The target is a bacterial YdhG-like domain-containing protein: MSGKRPATVDEYIRNAPDAAQPHLRRLRAILRKVAPAAIETLKWNTPFFVEPRFLFSYSAHKAHLSFAAGADAMQAFADELAQQQTTTHFLKVGYDQPLPEDLIRRMAEYQLQQVSQRSSDSFW

The starting antibody Fv, with VH and VL each numbered sequentially, is: VH: EVQLVQSGAEVKKPGESLKISCKGSGYTFADYYHGWVRQMPGKGLEWMGIILLRFNEIRYSPSFQGQVTISADKSITTAYLQWSSLKASDTAMYYCARDGGEGTYDGLALWGQGTLVTVSS VL: DIVMTQTPLSSPVTLGQPASISCRSSQSLENIFGINLLSWLQQRPGQPPRLLIYEASNRFSGVPDRFSGSGAGTDFTLKISRVEAEDVGVYYCMQSLEAPLTFGGGTKVEIK

Structure prediction before any mutation:
Amino acid sequence: MSGKRPATVDEYIRNAPDAAQPHLRRLRAILRKVAPAAIETLKWNTPFFVEPRFLFSYSAHKAHLSFAAGADAMQAFADELAQQQTTTHFLKVGYDQPLPEDLIRRMAEYQLQQVSQRSSDSFW
Amino acid sequence: EVQLVQSGAEVKKPGESLKISCKGSGYTFADYYHGWVRQMPGKGLEWMGIILLRFNEIRYSPSFQGQVTISADKSITTAYLQWSSLKASDTAMYYCARDGGEGTYDGLALWGQGTLVTVSS
Amino acid sequence: DIVMTQTPLSSPVTLGQPASISCRSSQSLENIFGINLLSWLQQRPGQPPRLLIYEASNRFSGVPDRFSGSGAGTDFTLKISRVEAEDVGVYYCMQSLEAPLTFGGGTKVEIK
Repeated sequence: MSGKRPATVDEYIRNAPDAAQPHLRRLRAILRKVAPAAIETLKWNTPFFVEPRFLFSYSAHKAHLSFAAGADAMQAFADELAQQQTTTHFLKVGYDQPLPEDLIRRMAEYQLQQVSQRSSDSFW
Repeated sequence: EVQLVQSGAEVKKPGESLKISCKGSGYTFADYYHGWVRQMPGKGLEWMGIILLRFNEIRYSPSFQGQVTISADKSITTAYLQWSSLKASDTAMYYCARDGGEGTYDGLALWGQGTLVTVSS
Repeated sequence: DIVMTQTPLSSPVTLGQPASISCRSSQSLENIFGINLLSWLQQRPGQPPRLLIYEASNRFSGVPDRFSGSGAGTDFTLKISRVEAEDVGVYYCMQSLEAPLTFGGGTKVEIK
């Protein structure tokens, strides 16, 4: 493991591209409100919210952020996500685009509900 | 130093109760999963269950649900494995192990030295 | 539960020669980030297990580079490039994708 990796989520955001930081701070604030009891931690040099299972993750890239709130949320919000850039597991938001805050909040709320109700004992 | 230190070997008779301990040091105890692993004589490893105190989470392998009690005491950074009535088939080595990440399952990176439990008449 | 199947059960090896151990899982061990949550443990005679490889291919701190892990999905391999006397013991694969954490049945490595 590299000794240059950030040790905290605050440090991760401070080390992100300047263009990314407003989006990352706003995204983090939304997620903290949805899951105020969750632990924020770094895994694979990436911020995670866990309680105690995986809830959300986000990462900063050169020109966009990626946000993950589980495969069920990607499916459930597929119609709204059709207007966004996505991969199988991630919503992608360019730093030059407005953050879709309401969509992100609803996806995060959905994920929290699904994790609390599911019968699977998977961490993911 | 980050380490797990287990209580000493036990020789017991069937029907007796037993509580063995695993003391963690050098880290924030309540923020890690601590698990118990059984190894019967000459056999492989069996995961018994885990505890994560921060969220009051205890999970048992289906094979051990109702057979043992996993608990912990945050104030002395110690996890416990407990039987109310031992059987001869409980004769085994018992390891405690901690995950490698802060509150995530990411393997069993840290292992205690083991506690040998012998149950015989 | 995820079933882990190791082969061979026993691997007698001449000192200095390679050893290869296979582990197969009943379902993919890949999480949503493409990380395979498969570990390899070594248990020397009379000792607790110790972590050798995590996330399929990453050597744990202090593990000699003669140990390497590979594979993805459901098929994984541990290789020892040149077996030394201290490598005698039982090797286990373990999945940490979901509880209950489950182990392979073990492979005994011994010197011919």

All structures and binding effects described here come from computational prediction, and none has been measured.

What does VL p.Leu97Thr do in CDR-L3? It is predicted to destabilize the complex, so the starting design remains the parent. Leucine rests against target Trp124, whereas the threonine variant yields no reliable model of the complex. A shorter, more polar side chain may cover the indole ring poorly, but there are no new contacts to check that against.

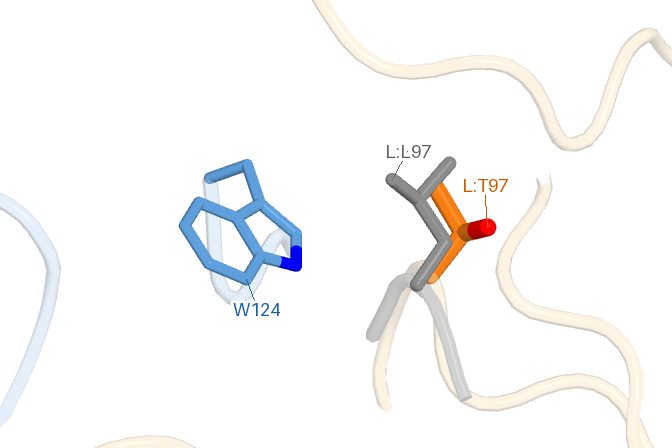
VL p.Leu97Thr beside target Trp124, with the old side chain in gray, the new one in orange and the target in blue. Here and below, any dashes link polar atoms that lie close in one sampled model; a bond that most other predictions lack is treated as absent in the text.

How does VL p.Ile35Met fare in CDR-L1? It ranks far lower and is dropped. Isoleucine lies against target Trp44, and with methionine the binder cannot be placed with confidence. Both are hydrophobic, so the difference may lie in shape: isoleucine is branched and fairly rigid, while methionine is long and flexible.

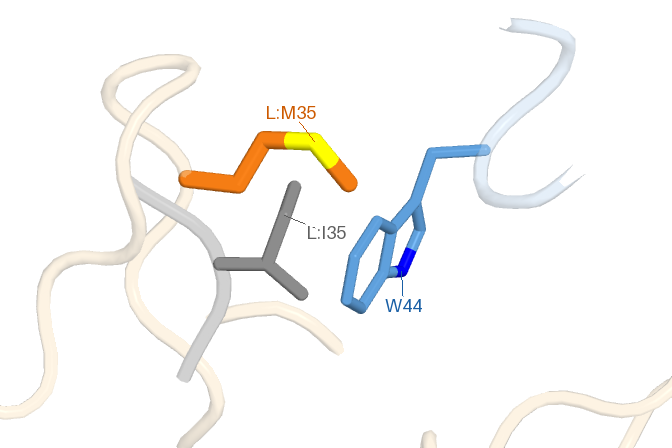
VL p.Ile35Met next to target Trp44.

What about VH p.Gly103Tyr in CDR-H3? This swap is expected to enhance affinity, and the variant becomes the parent. Glycine only grazes target Val50 and Pro52, while tyrosine settles against Ile39 and Val50, both on target strands. The ring probably covers a hydrophobic patch that glycine, having no side chain, leaves open.

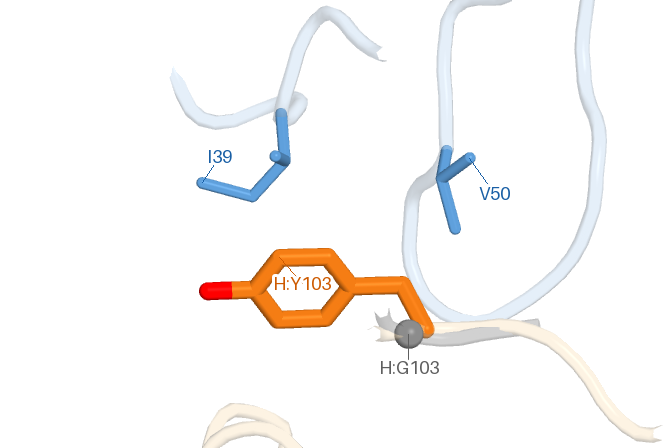
VH p.Gly103Tyr with target Ile39 and Val50.

What happens when CDR-L1 and CDR-L2 change together, in VL p.Phe33Trp/p.Glu55Tyr? The pair is expected to hurt and is not kept. Tryptophan retains phenylalanine's contacts with target Trp44, Phe48, Ser57 and Phe90 but misses Trp124. At VL position 55, tyrosine still hydrogen-bonds to target Trp44 and also leans on it, but glutamate's salt bridge to target Lys43 becomes a hydrogen bond. VL Ala99 also loses contact with target Asp121. Either swap could be responsible.

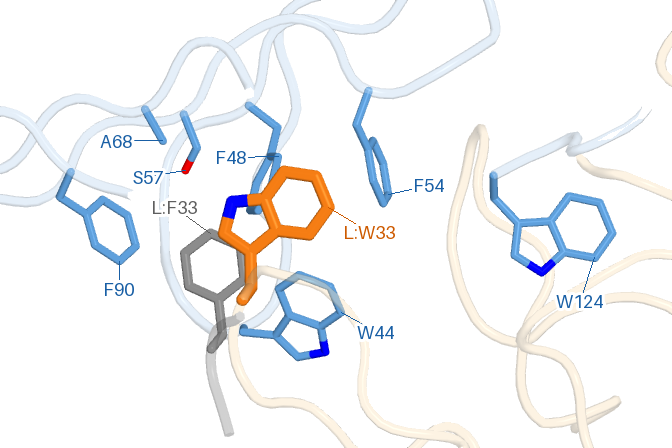
VL p.Phe33Trp among target Trp44, Phe48, Phe54, Ser57, Ala68, Phe90 and Trp124.

What comes of removing a hydroxyl from CDR-H1 with VH p.Tyr33Phe? It is predicted to be very damaging, and the parent stands. Tyrosine brushes target Pro52 and Arg53, whereas phenylalanine makes no lasting contact, and VL Ala99 again comes away from target Asp121. The hydroxyl may help position the surrounding loops, though such light contacts do not explain so large an effect.

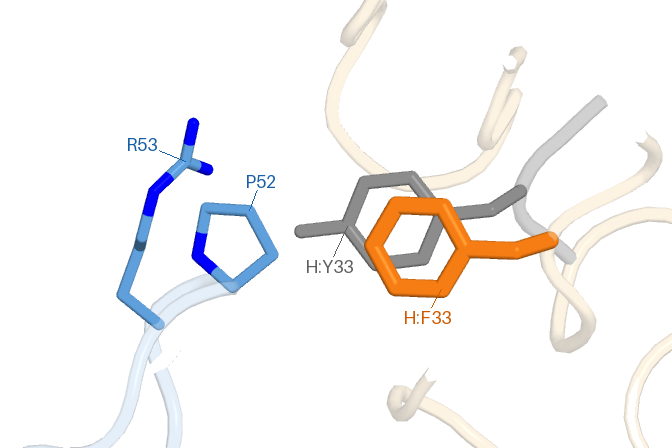
VH p.Tyr33Phe near target Pro52 and Arg53.

How does CDR-L3 take VL p.Leu97Met? The swap is predicted to stabilize the complex and is carried forward. In the parent going into this round, leucine only skims target Ser122 and Phe123. Methionine reaches target Trp124, and its backbone hydrogen-bonds to the backbone of target Phe123. Taken with the threonine result, this suggests that a long, nonpolar side chain suits the target's aromatic tail, with flexibility perhaps letting the backbones meet.

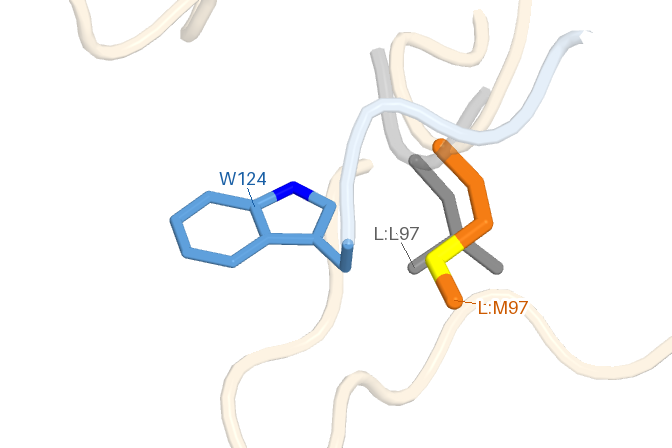
VL p.Leu97Met alongside target Trp124.

What does an extra methylene do in CDR-L1, with VL p.Asn31Gln? The variant ranks lower, so asparagine stays. Asparagine sits against target Trp124, and glutamine touches both that residue and target Trp44. The contacts do not account for the drop, a reminder that touching more of the target need not improve a design.

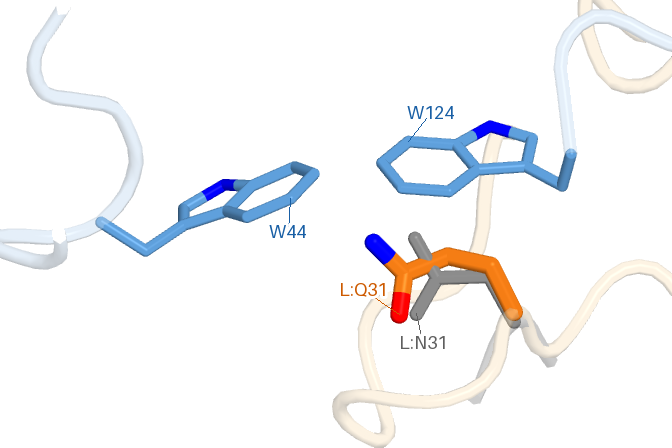
VL p.Asn31Gln with target Trp44 and Trp124.

And VH p.Arg54Thr, in CDR-H2? It is expected to reduce affinity and is set aside. Arginine makes glancing contact with target Ile39, while threonine has no consistent partner on the target. VH Tyr103 also loses its contact with target Val50, so the long arginine may help support the neighboring loop over that hydrophobic patch.

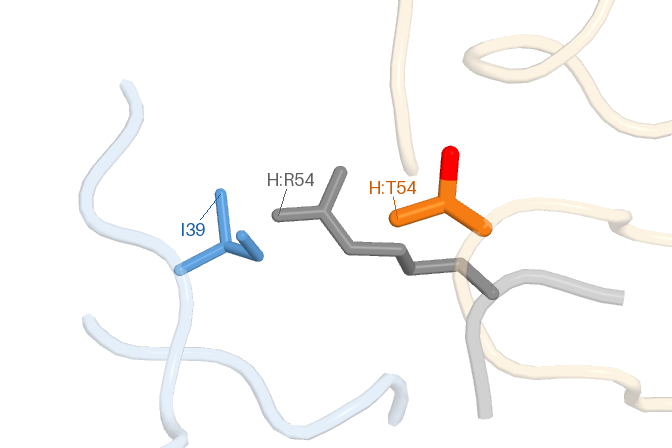
VH p.Arg54Thr near target Ile39.

Where does VL p.Glu55Trp, in CDR-L2, rank? Far lower than the parent, which is retained. Tryptophan still lies against target Trp44 but lacks glutamate's hydrogen bond to it. Other contacts shift too: VL Phe33 trades target Trp44 for Ala68, VL Ile32 leaves target Phe54 and His89 for Gly70, and VH Thr104 picks up target Phe54. The bulky ring seems both to remove a polar anchor and to disturb the seating of CDR-L1.

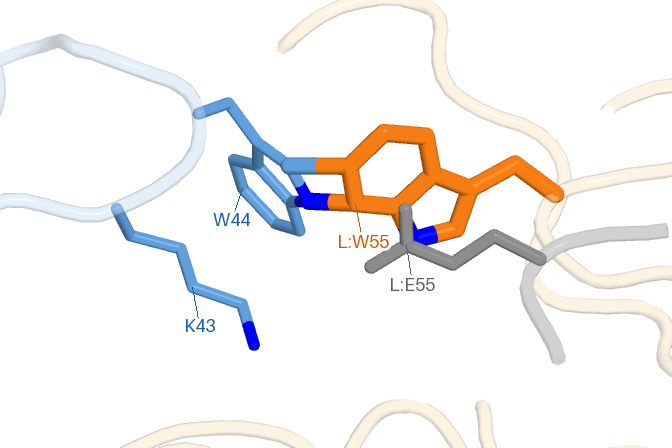
VL p.Glu55Trp beside target Lys43 and Trp44.

What follows from adding a charge to CDR-L3 with VL p.Ala99Glu? It is predicted to be tolerated, ranking about level, and the parent keeps alanine. Both residues touch target Asp121 and share a backbone-to-backbone hydrogen bond with it, but glutamate brings a like charge close. Meanwhile, VH Tyr33 gains a hydrogen bond to the backbone of target Pro52, VH Arg59 meets target Arg53, and VL Ile32 moves from target Phe54 to Phe90. The gains may offset the repulsion.

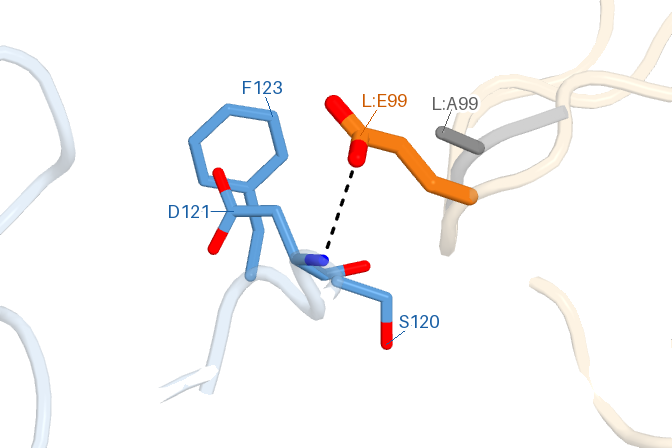
VL p.Ala99Glu with target Ser120, Asp121 and Phe123.

How does VH p.Glu57Asp/p.Gly107Tyr, spanning CDR-H2 and CDR-H3, play out? The pair is predicted to be advantageous, and both swaps enter the parent. Aspartate keeps glutamate's contact with target Pro52 and adds a salt bridge to target Arg53. Tyr107 lightly touches target Lys43, where glycine had no regular contact, and VH Asp106 now nestles against that lysine. The shorter acid may place its charge better, but neither swap is tested alone, so the credit cannot be assigned.

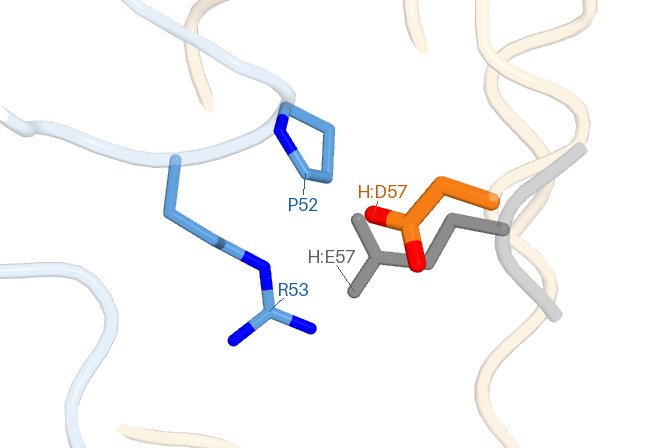
VH p.Glu57Asp next to target Pro52 and Arg53.

What is the effect of VH p.Tyr33Asn in CDR-H1? It is expected to hurt, and tyrosine remains. Its faint contacts with target Pro52, Arg53 and Phe123 vanish with asparagine. VH Asp57 loses both target Pro52 and the salt bridge to Arg53, and VH Asp106 no longer sits snugly on target Lys43. New contacts from VH Leu52, Arg54 and Glu102, to target Pro52, Ile39 and Lys43 respectively, apparently do not compensate. Since phenylalanine also ranks lower, this position probably needs both ring and hydroxyl.

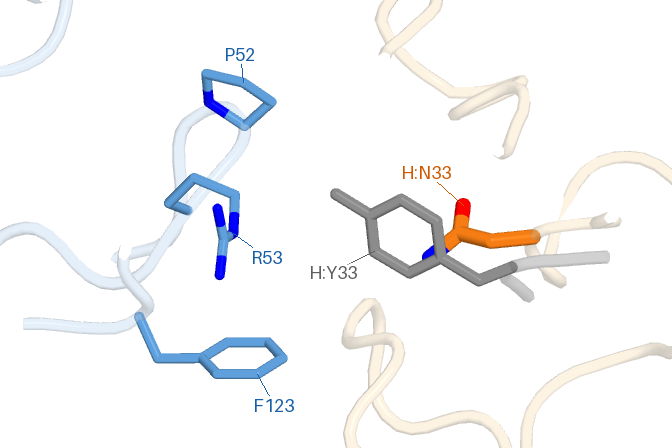
VH p.Tyr33Asn with target Pro52, Arg53 and Phe123.

How does CDR-L2 respond to VL p.Glu55Val? The swap is predicted to destabilize the complex severely and is discarded. Valine touches target Trp44 but cannot reproduce glutamate's hydrogen bond. VH Thr104 gains a hydrogen bond to target Lys43, while the bridge from VH Asp57 to target Arg53 disappears. With small and large replacements both faring badly, the carboxylate itself is likely what matters.

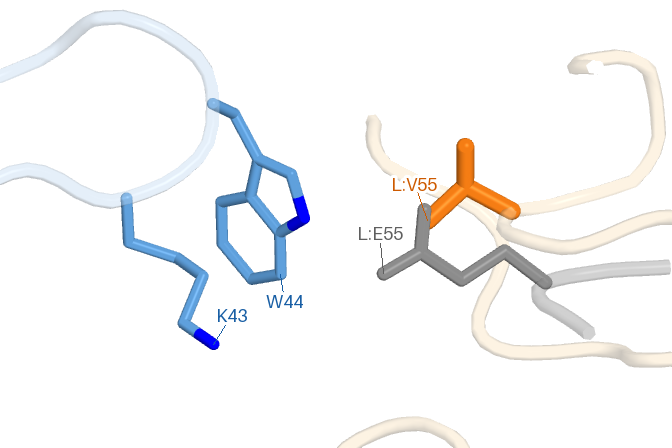
VL p.Glu55Val near target Lys43 and Trp44.

What about changing CDR-H3 and CDR-L1 in one round, with VH p.Tyr105Phe/VL p.Ile35Trp? The combination is expected to reduce affinity sharply, so neither swap is kept. VH Phe105 preserves the contact with target Phe123 and adds a backbone hydrogen bond to target Trp124, while VL Trp35 stays on target Trp44. VH Arg59 and VL Ala99 gain target Phe123, and VH Thr104 gains target Val50, but VH Asp57 loses its bridge to target Arg53. The earlier methionine result casts suspicion on VL position 35, though this round cannot separate the two swaps.

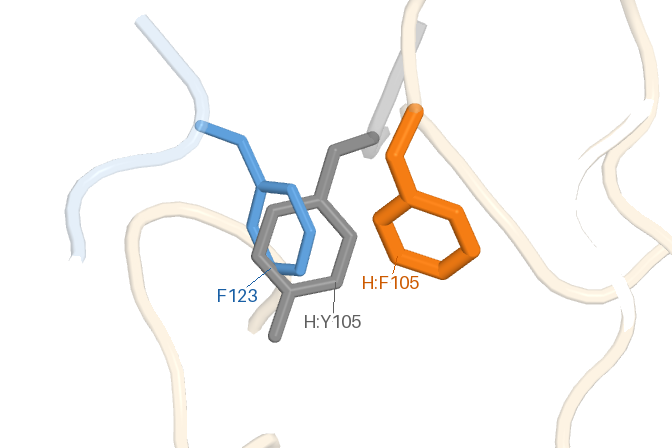
VH p.Tyr105Phe beside target Phe123.

What does VL p.Glu98His do in CDR-L3? It is predicted to be roughly neutral, leaving the parent unchanged. Glutamate rests on target Ser122, which histidine only just reaches. Neither that contact nor the negative charge appears to contribute much.

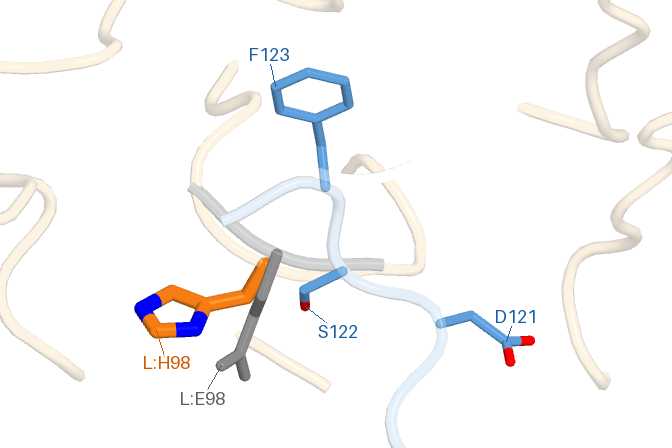
VL p.Glu98His with target Asp121, Ser122 and Phe123.

The best design overall carries VH p.Glu57Asp/p.Gly103Tyr/p.Gly107Tyr and VL p.Leu97Met. It ranks far higher than the start, and its interface is modelled with confidence.

Its sequence is: VH: EVQLVQSGAEVKKPGESLKISCKGSGYTFADYYHGWVRQMPGKGLEWMGIILLRFNDIRYSPSFQGQVTISADKSITTAYLQWSSLKASDTAMYYCARDGGEYTYDYLALWGQGTLVTVSS VL: DIVMTQTPLSSPVTLGQPASISCRSSQSLENIFGINLLSWLQQRPGQPPRLLIYEASNRFSGVPDRFSGSGAGTDFTLKISRVEAEDVGVYYCMQSMEAPLTFGGGTKVEIK

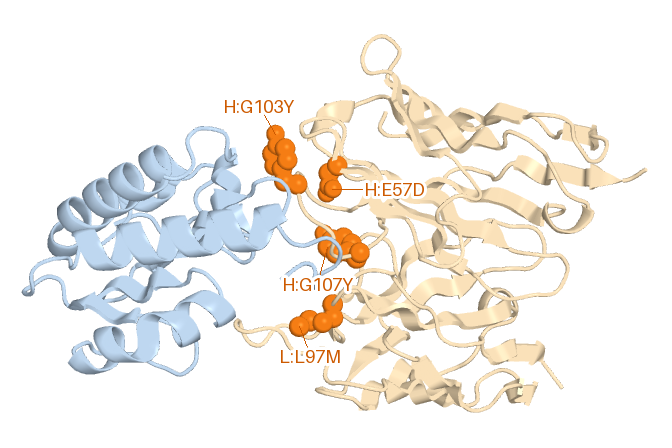
The whole final complex, with the target in pale blue, the binder in pale orange and side chains that differ from the start as orange spheres.

So what does this target want from a binder? Around target Trp44, the predictions favor a close fit of VL Phe33, the compact, branched VL Ile35 and the hydrogen-bonding carboxylate of VL Glu55. They favor an aromatic ring at VH position 103 over target Ile39 and Val50, alongside VH Phe55. Acids face the target's basic residues, with VH Asp106 at Lys43 and VH Asp57 at Arg53, although Asp57 is only assessed together with VH Tyr107. At the target's tail, VH Tyr105 covers Phe123 and VL Leu37 covers Trp124. Methionine is preferred at VL position 97, even though its contacts do not stand out in the final model.

The predictions argue against replacing VL Glu55 or Ile35, lengthening VL Asn31, or crowding target Trp44 with larger rings. They also favor keeping VH Tyr33 and Arg54, which matter more than their faint contacts suggest. VL positions 98 and 99 look more forgiving, but the swaps tried there bring no predicted gain.